# A minibinder against a bacterial DUF2171 protein

The target is a bacterial DUF2171 domain-containing protein, possibly a single domain of it. The site spans a set of strands with neighbouring loops and helical segments, where charged side chains surround histidines and aromatic rings.

Target sequence: MVDTSRIKEHMPVVGSDGGHVGTVDHLDGQRIKLTASDPDAGGHHHFIHIDSIASIEGGQVRLNRTTAQAKDEWATA

Starting binder, 92 residues: SAMNNIKKIYKRVKGSPEALRIFITIVIIFLQILAVAALPKSKGKKILLKILEKQLTKELDKLDQKMKNDKELHKVINRFQGQASDIIDAAQ

Every structure and binding outcome here comes from computation, with no experimental data behind it.

Binder helix 3 initially lies against target D28 to R31 and reaches H49. Helix 4 covers target F47 and extends to H44, H45, E73 and W74. Each candidate is made from the parent, the best design so far, and its mutations carry forward only if it becomes the new parent.

## Helices 3 and 4 along the site

Candidate 1 changes Q to L at position 83 and D to Y at position 86, and ranks far worse. In the parent, binder D86 hydrogen-bonds to target H44 and the H45 backbone, while binder Q83 only grazes target A77. The candidate has no reliable placement, perhaps because a bulky ring cannot replace a small carboxylate against this loop.

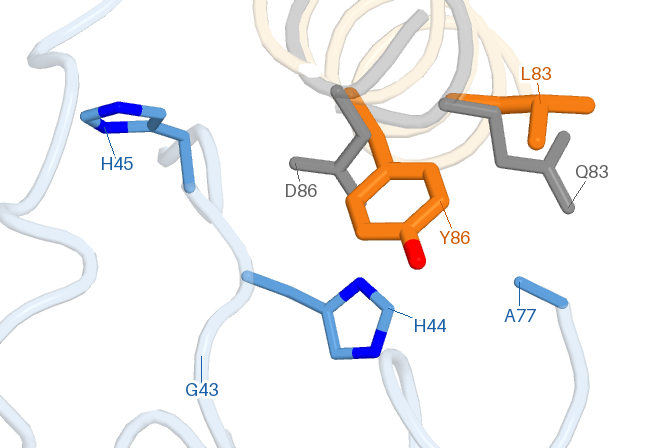
Binder mutations Q to L at position 83 and D to Y at position 86 appear with old side chains gray, new ones orange, and target H44, H45 and A77 blue. Dashes in these pictures mark polar contacts in a single prediction; the text counts only contacts that most of the models share.

Candidate 2, T to H at position 57 and D to N at position 61, is predicted to bind more weakly. On helix 3, the parent's T57 rests against target D28, and its D61 hydrogen-bonds to the target Q30 backbone. No dependable complex emerges to show which replacement is responsible.

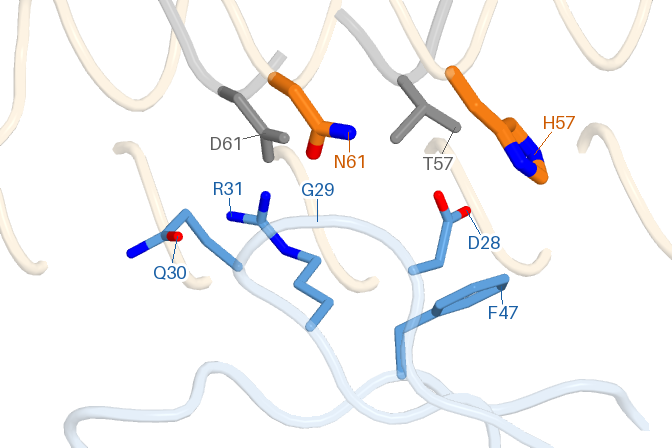
Binder mutations T to H at position 57 and D to N at position 61 are shown with target D28, G29 and Q30.

Changing I to T at position 77 and R to K at position 79 gives candidate 3 a large predicted loss. Binder I77 originally leans on target R31, and binder R79 lies against target E73 and W74, hydrogen-bonding to the E73 backbone. Docking becomes uncertain. Threonine offers less nonpolar surface and lysine lacks arginine's flat guanidinium group, so either could contribute.

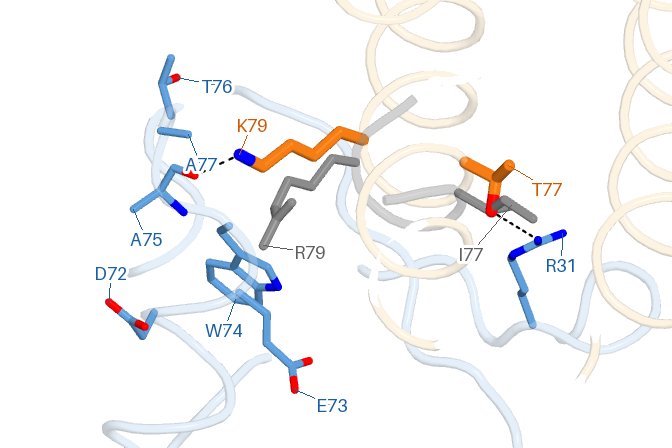
Target R31, E73 and W74 accompany binder mutations I to T at position 77 and R to K at position 79.

In candidate 4, D to K at position 86 and D to N at position 89 are expected to hurt greatly. The mutations reverse the charge facing target H44 and neutralize an acid that skims target H45. The binder cannot be placed with confidence, which suggests that this histidine loop prefers acidic partners.

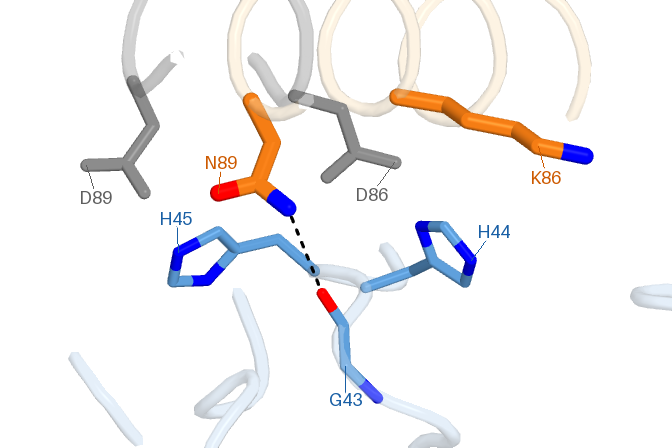
Binder mutations D to K at position 86 and D to N at position 89 appear with target H44 and H45.

Candidate 5 carries N to Y at position 78 and G to T at position 82, and the modelled interface deteriorates sharply. The parent's N78 hydrogen-bonds to target R31 and touches F47, while its G82 brushes target H45 and F47. Larger residues may crowd this face of helix 4, though there is no trustworthy pose to confirm it.

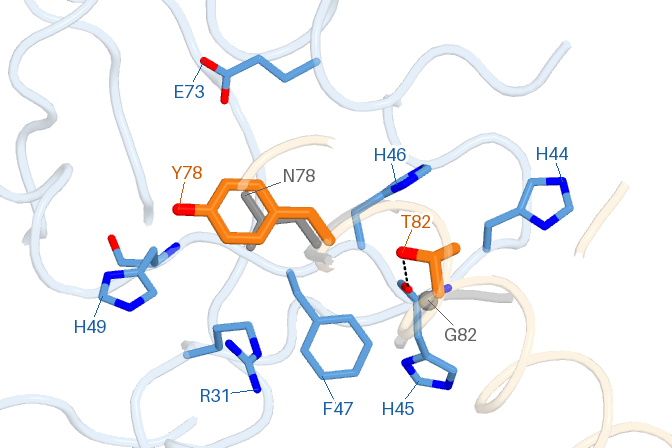
Binder mutations N to Y at position 78 and G to T at position 82 are drawn with target R31, H45 and F47.

## Around target D28, R31 and F47

Candidate 6, K to A at position 41 and H to R at position 74, ranks better and becomes the parent. Binder R74 keeps histidine's contact with target H49 and adds a salt bridge to D51, although it loses a backbone hydrogen bond to target R31 and brings positive charge near it. Binder D61 gains a salt bridge to target R31, and binder D89 a hydrogen bond to target H45. Loop position 41 makes no lasting contact, so arginine is the likelier contributor, but it is not tested alone.

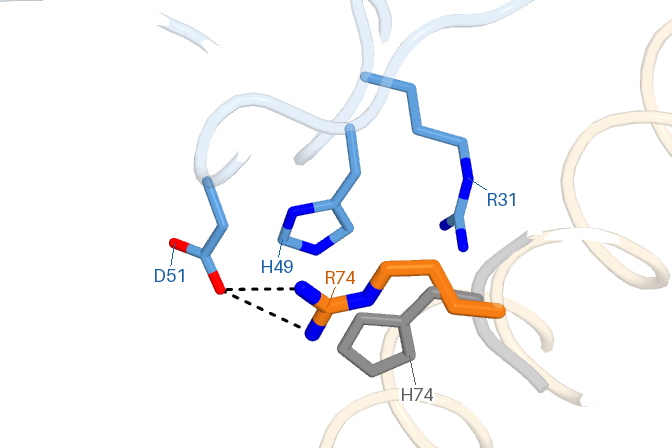
Binder mutation H to R at position 74 is shown with target R31, H49 and D51.

With T to D at position 57 and G to S at position 82, candidate 7 is a predicted loss. Binder T57 hydrogen-bonds to target D28 in this parent, and aspartate replaces that bond with adjacent negative charges. Binder S82 gains a hydrogen bond to the target H45 backbone, but binder I77 and S85 lose some packing. Repulsion and a looser fit plausibly outweigh the new bond.

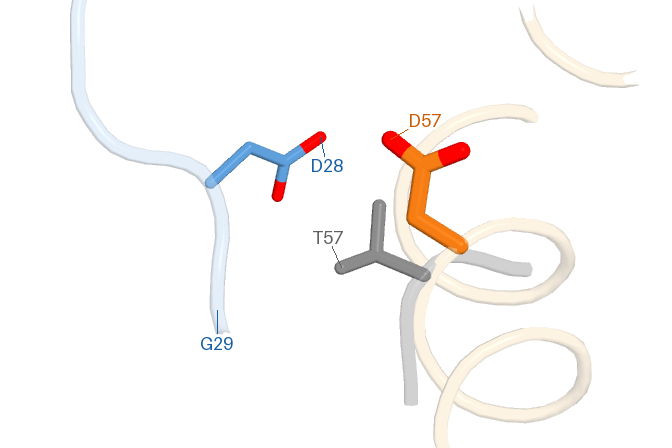
Binder mutation T to D at position 57 appears with target D28 and G29.

Candidate 8 pairs Q to E at position 65 with S to Y at position 85 and ranks worse. Binder S85 hydrogen-bonds to target K33, whereas tyrosine lies across K33, H45 and F47 without that bond. Binder R79 and D89 gain contacts, but T57 loses its hydrogen bond to target D28. Binder position 65 has no persistent contact either way, and the cause remains unclear.

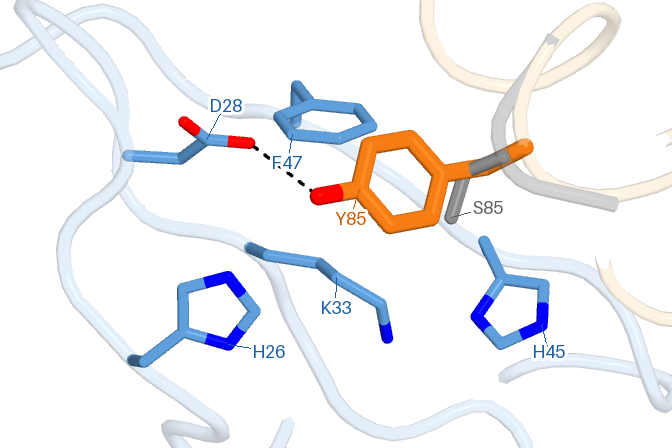
Binder mutation S to Y at position 85 is drawn with target K33, H45 and F47.

Candidate 9, T to R at position 57 and D to N at position 64, is predicted to bind much more weakly. Arginine might seem suited to target D28, but no convincing pose results. Binder D64 normally forms a salt bridge with target R31 and a hydrogen bond with H49, so losing its charge is one plausible cause.

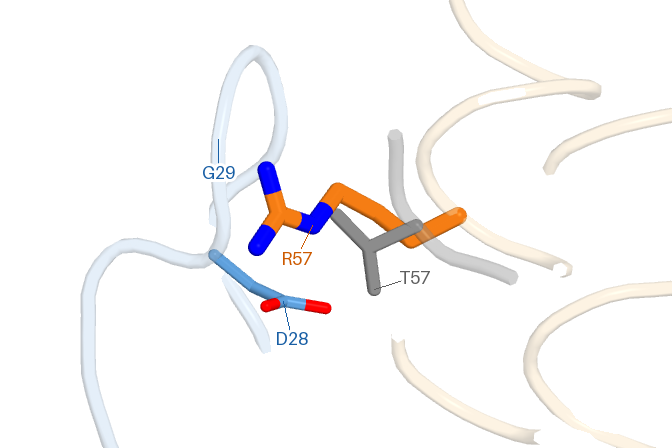
Target D28 and G29 accompany binder mutation T to R at position 57.

Candidate 10 combines L to E at position 60 with S to Y at position 85 for a large predicted gain, and both carry into the new parent. Binder Y85 again covers target K33, H45 and F47, while binder E60, like leucine, hardly reaches target R31. Binder K75 gains a salt bridge to target E73 while nearing target R65. Target R31 loses both its close like charge, binder R74, and its bridge to binder D61.

Candidate 8 has the same tyrosine, so the accompanying mutation separates these outcomes. An acid near target R31 may improve the local charge balance, though the direct contacts of binder E60 do not explain the gain.

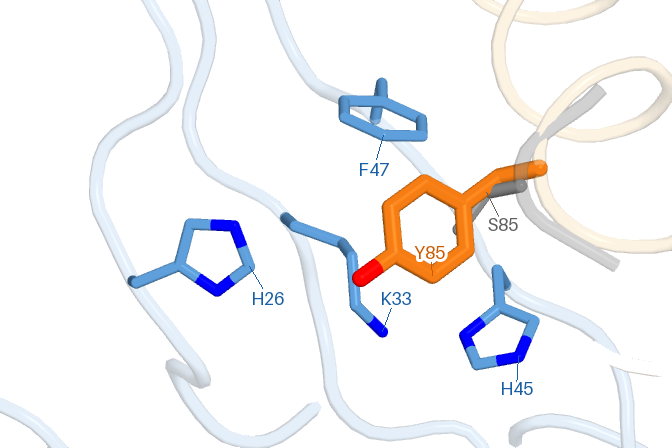
Binder mutation S to Y at position 85 appears with target H26, K33, H45 and F47.

## The centre, at target R31 and H49

Candidate 11, E to R at position 60 and D to M at position 64, ranks far worse. The binder adopts a different pose, with its R60 hydrogen-bonding to target T23 and its M64 against target H20 and P39. Removing the acids near target R31 probably releases helix 3 from its original site.

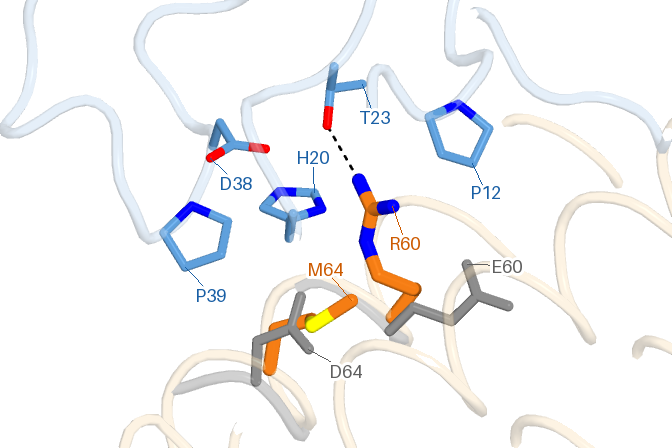
Binder mutations E to R at position 60 and D to M at position 64 appear with target H20, T23 and P39, the old binder overlaid on the new pose.

In candidate 12, D to I at position 64 and Y to F at position 85 bring a large predicted loss. No reliable complex forms in the model. Phenylalanine retains the ring that meets target K33, H45 and F47, whereas isoleucine cannot reproduce the polar bonds to target R31 and H49, making it the stronger suspect.

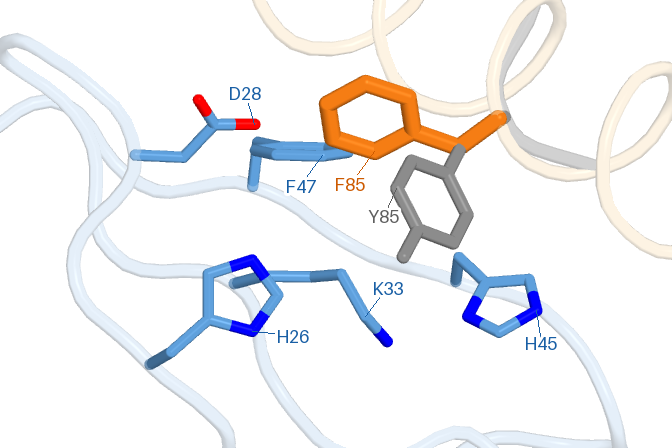
Binder mutation Y to F at position 85 is overlaid on the parent's pose, with target K33, H45 and F47.

Candidate 13 changes N to L at position 78 and Q to E at position 81, and the modelled interface deteriorates greatly. Leucine still touches target F47 and I48 but loses asparagine's hydrogen bonds to target R31 and the H49 backbone. Binder E81 stays against target F47 and bridges to R31, yet approaches the target's acidic D28. Binder D61 also replaces D64 in pairing with target R31. The new salt bridges apparently cannot substitute for the original network.

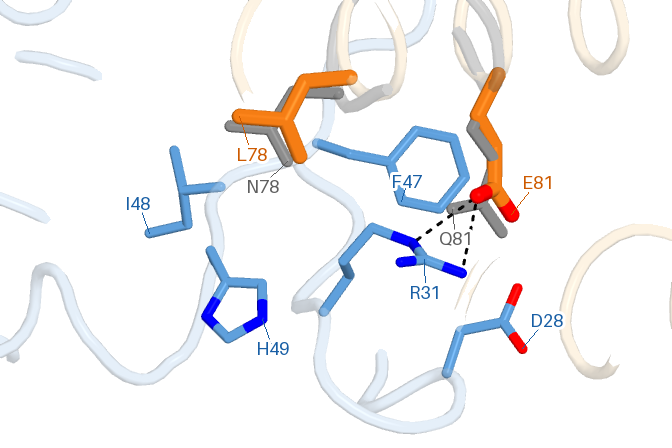
Binder mutations N to L at position 78 and Q to E at position 81 are shown with target D28, R31, F47 and H49.

Candidate 14, D to E at position 64 and R to V at position 79, is predicted to bind far more weakly. Glutamate preserves the bonds to target R31 and H49. Valine touches target W74 but loses arginine's packing and backbone hydrogen bond at E73. That shorter reach is a likely cause, although binder I77 also loses contact with target R31.

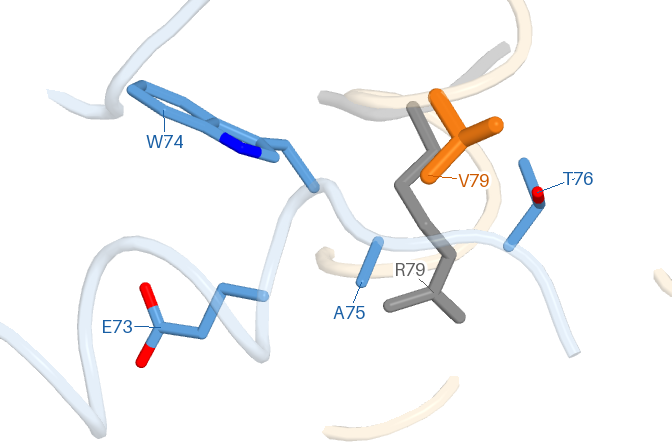
Binder mutation R to V at position 79 appears with target E73 and W74.

## The contact helices and the binder loop

In candidate 15, R to P at position 74 and D to T at position 86 are expected to hurt substantially. Proline touches target H49 and restores the backbone bond to R31, but gives up the D51 salt bridge. Threonine only skims target H45, losing aspartate's hydrogen bonds to that loop. Both losses may matter, and proline can also strain a helix.

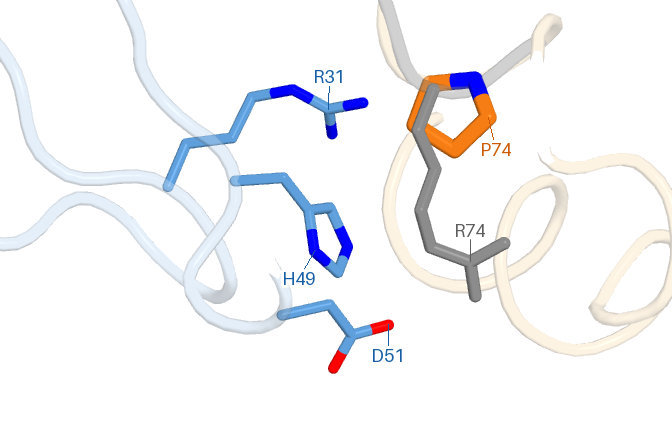
Binder mutation R to P at position 74 is drawn with target R31, H49 and D51.

Candidate 16, A to G at position 41 and T to D at position 57, ranks far worse. Its placement is uncertain. As in candidate 7, an acid replaces the hydroxyl bonded to target D28, suggesting repulsion. Binder A41 has no stable target contact, though glycine might loosen its loop.

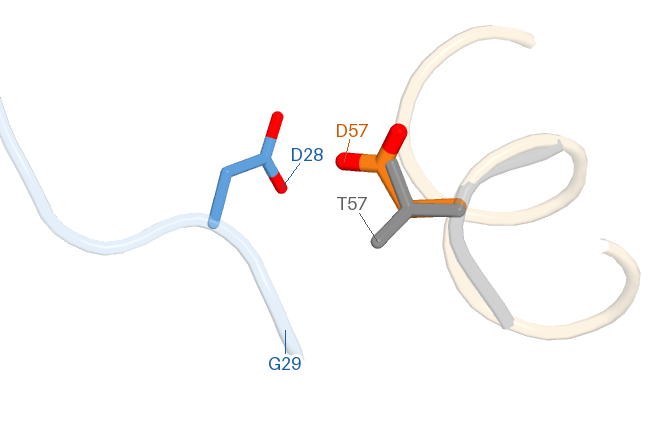
Binder mutation T to D at position 57 is overlaid on the parent's pose, with target D28 and G29.

Changing L to S at position 39 and D to E at position 64 makes candidate 17 a large predicted loss. No dependable pose remains, although glutamate keeps the bonds to target R31 and H49 in candidate 14. Binder L39 has no regular target contact, so serine may disturb the binder's own fold. A cost from the longer acid also remains possible.

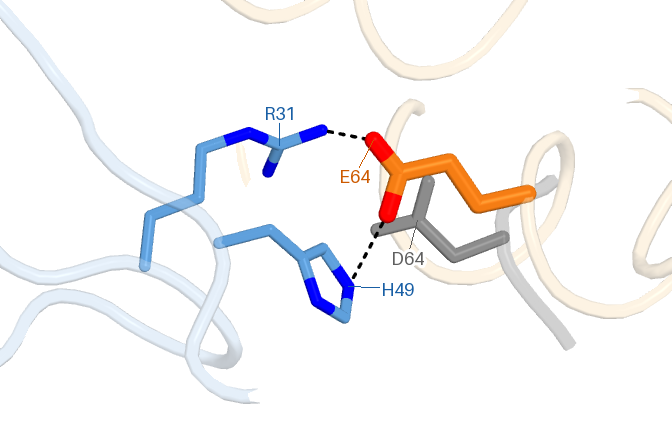
Binder mutation D to E at position 64 appears with target R31 and H49.

Candidate 18, R to K at position 74 and Y to Q at position 85, is predicted to bind much more weakly. Lysine retains the contacts with target H49 and D51 and adds a backbone bond to R31. Glutamine still meets target K33, H45 and F47. These contacts do not explain the loss, though the broad, flat groups of arginine and tyrosine may fit more closely.

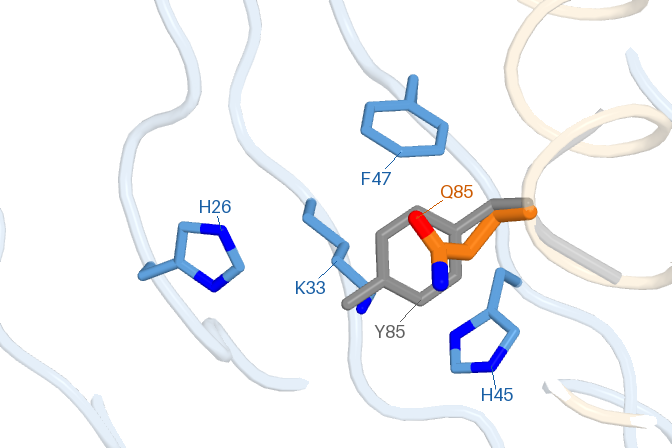
Binder mutation Y to Q at position 85 is shown with target K33, H45 and F47.

## The whole interface

Candidate 10 is the best design overall, ranking far better than the start with a confidently predicted interface. It carries K to A at position 41, L to E at position 60, H to R at position 74 and S to Y at position 85.

Final binder: SAMNNIKKIYKRVKGSPEALRIFITIVIIFLQILAVAALPASKGKKILLKILEKQLTKEEDKLDQKMKNDKELRKVINRFQGQAYDIIDAAQ

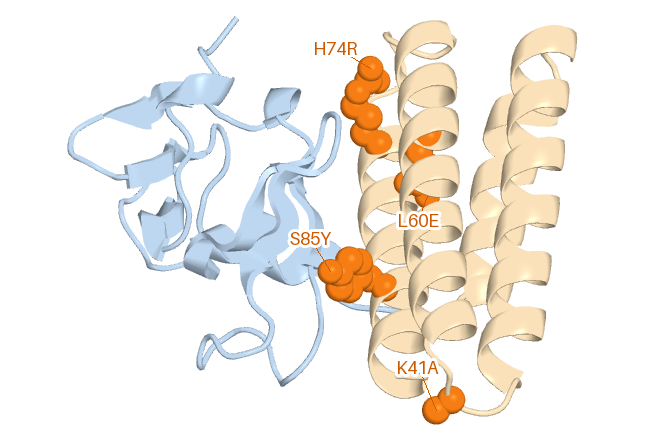
The final complex shows the target in pale blue and the binder in pale orange, with side chains that differ from the start as orange spheres.

Because mutations come in pairs, individual preferences are inferences. On binder helix 3, the predictions favor a small hydroxyl at 57 for target D28, aspartate at 61 for the target Q30 backbone, and aspartate at 64 for target R31 and H49, with glutamate nearby at 60.

On helix 4, they favor arginine at 74 for target D51 and at 79 for target E73 and W74. At the centre, they favor isoleucine at 77 and hydrogen-bonding asparagine at 78 against target R31, with neutral glutamine at 81 and glycine at 82 beside target F47. Tyrosine at 85, in combination with binder E60, suits target K33, H45 and F47, while aspartates at 86 and 89 suit the histidine loop.

The predictions disfavor adding acids beside target D28, removing the charge at binder 64 or 86, replacing the arginines at 74 and 79, and trading the central hydrogen bonds for hydrophobic bulk.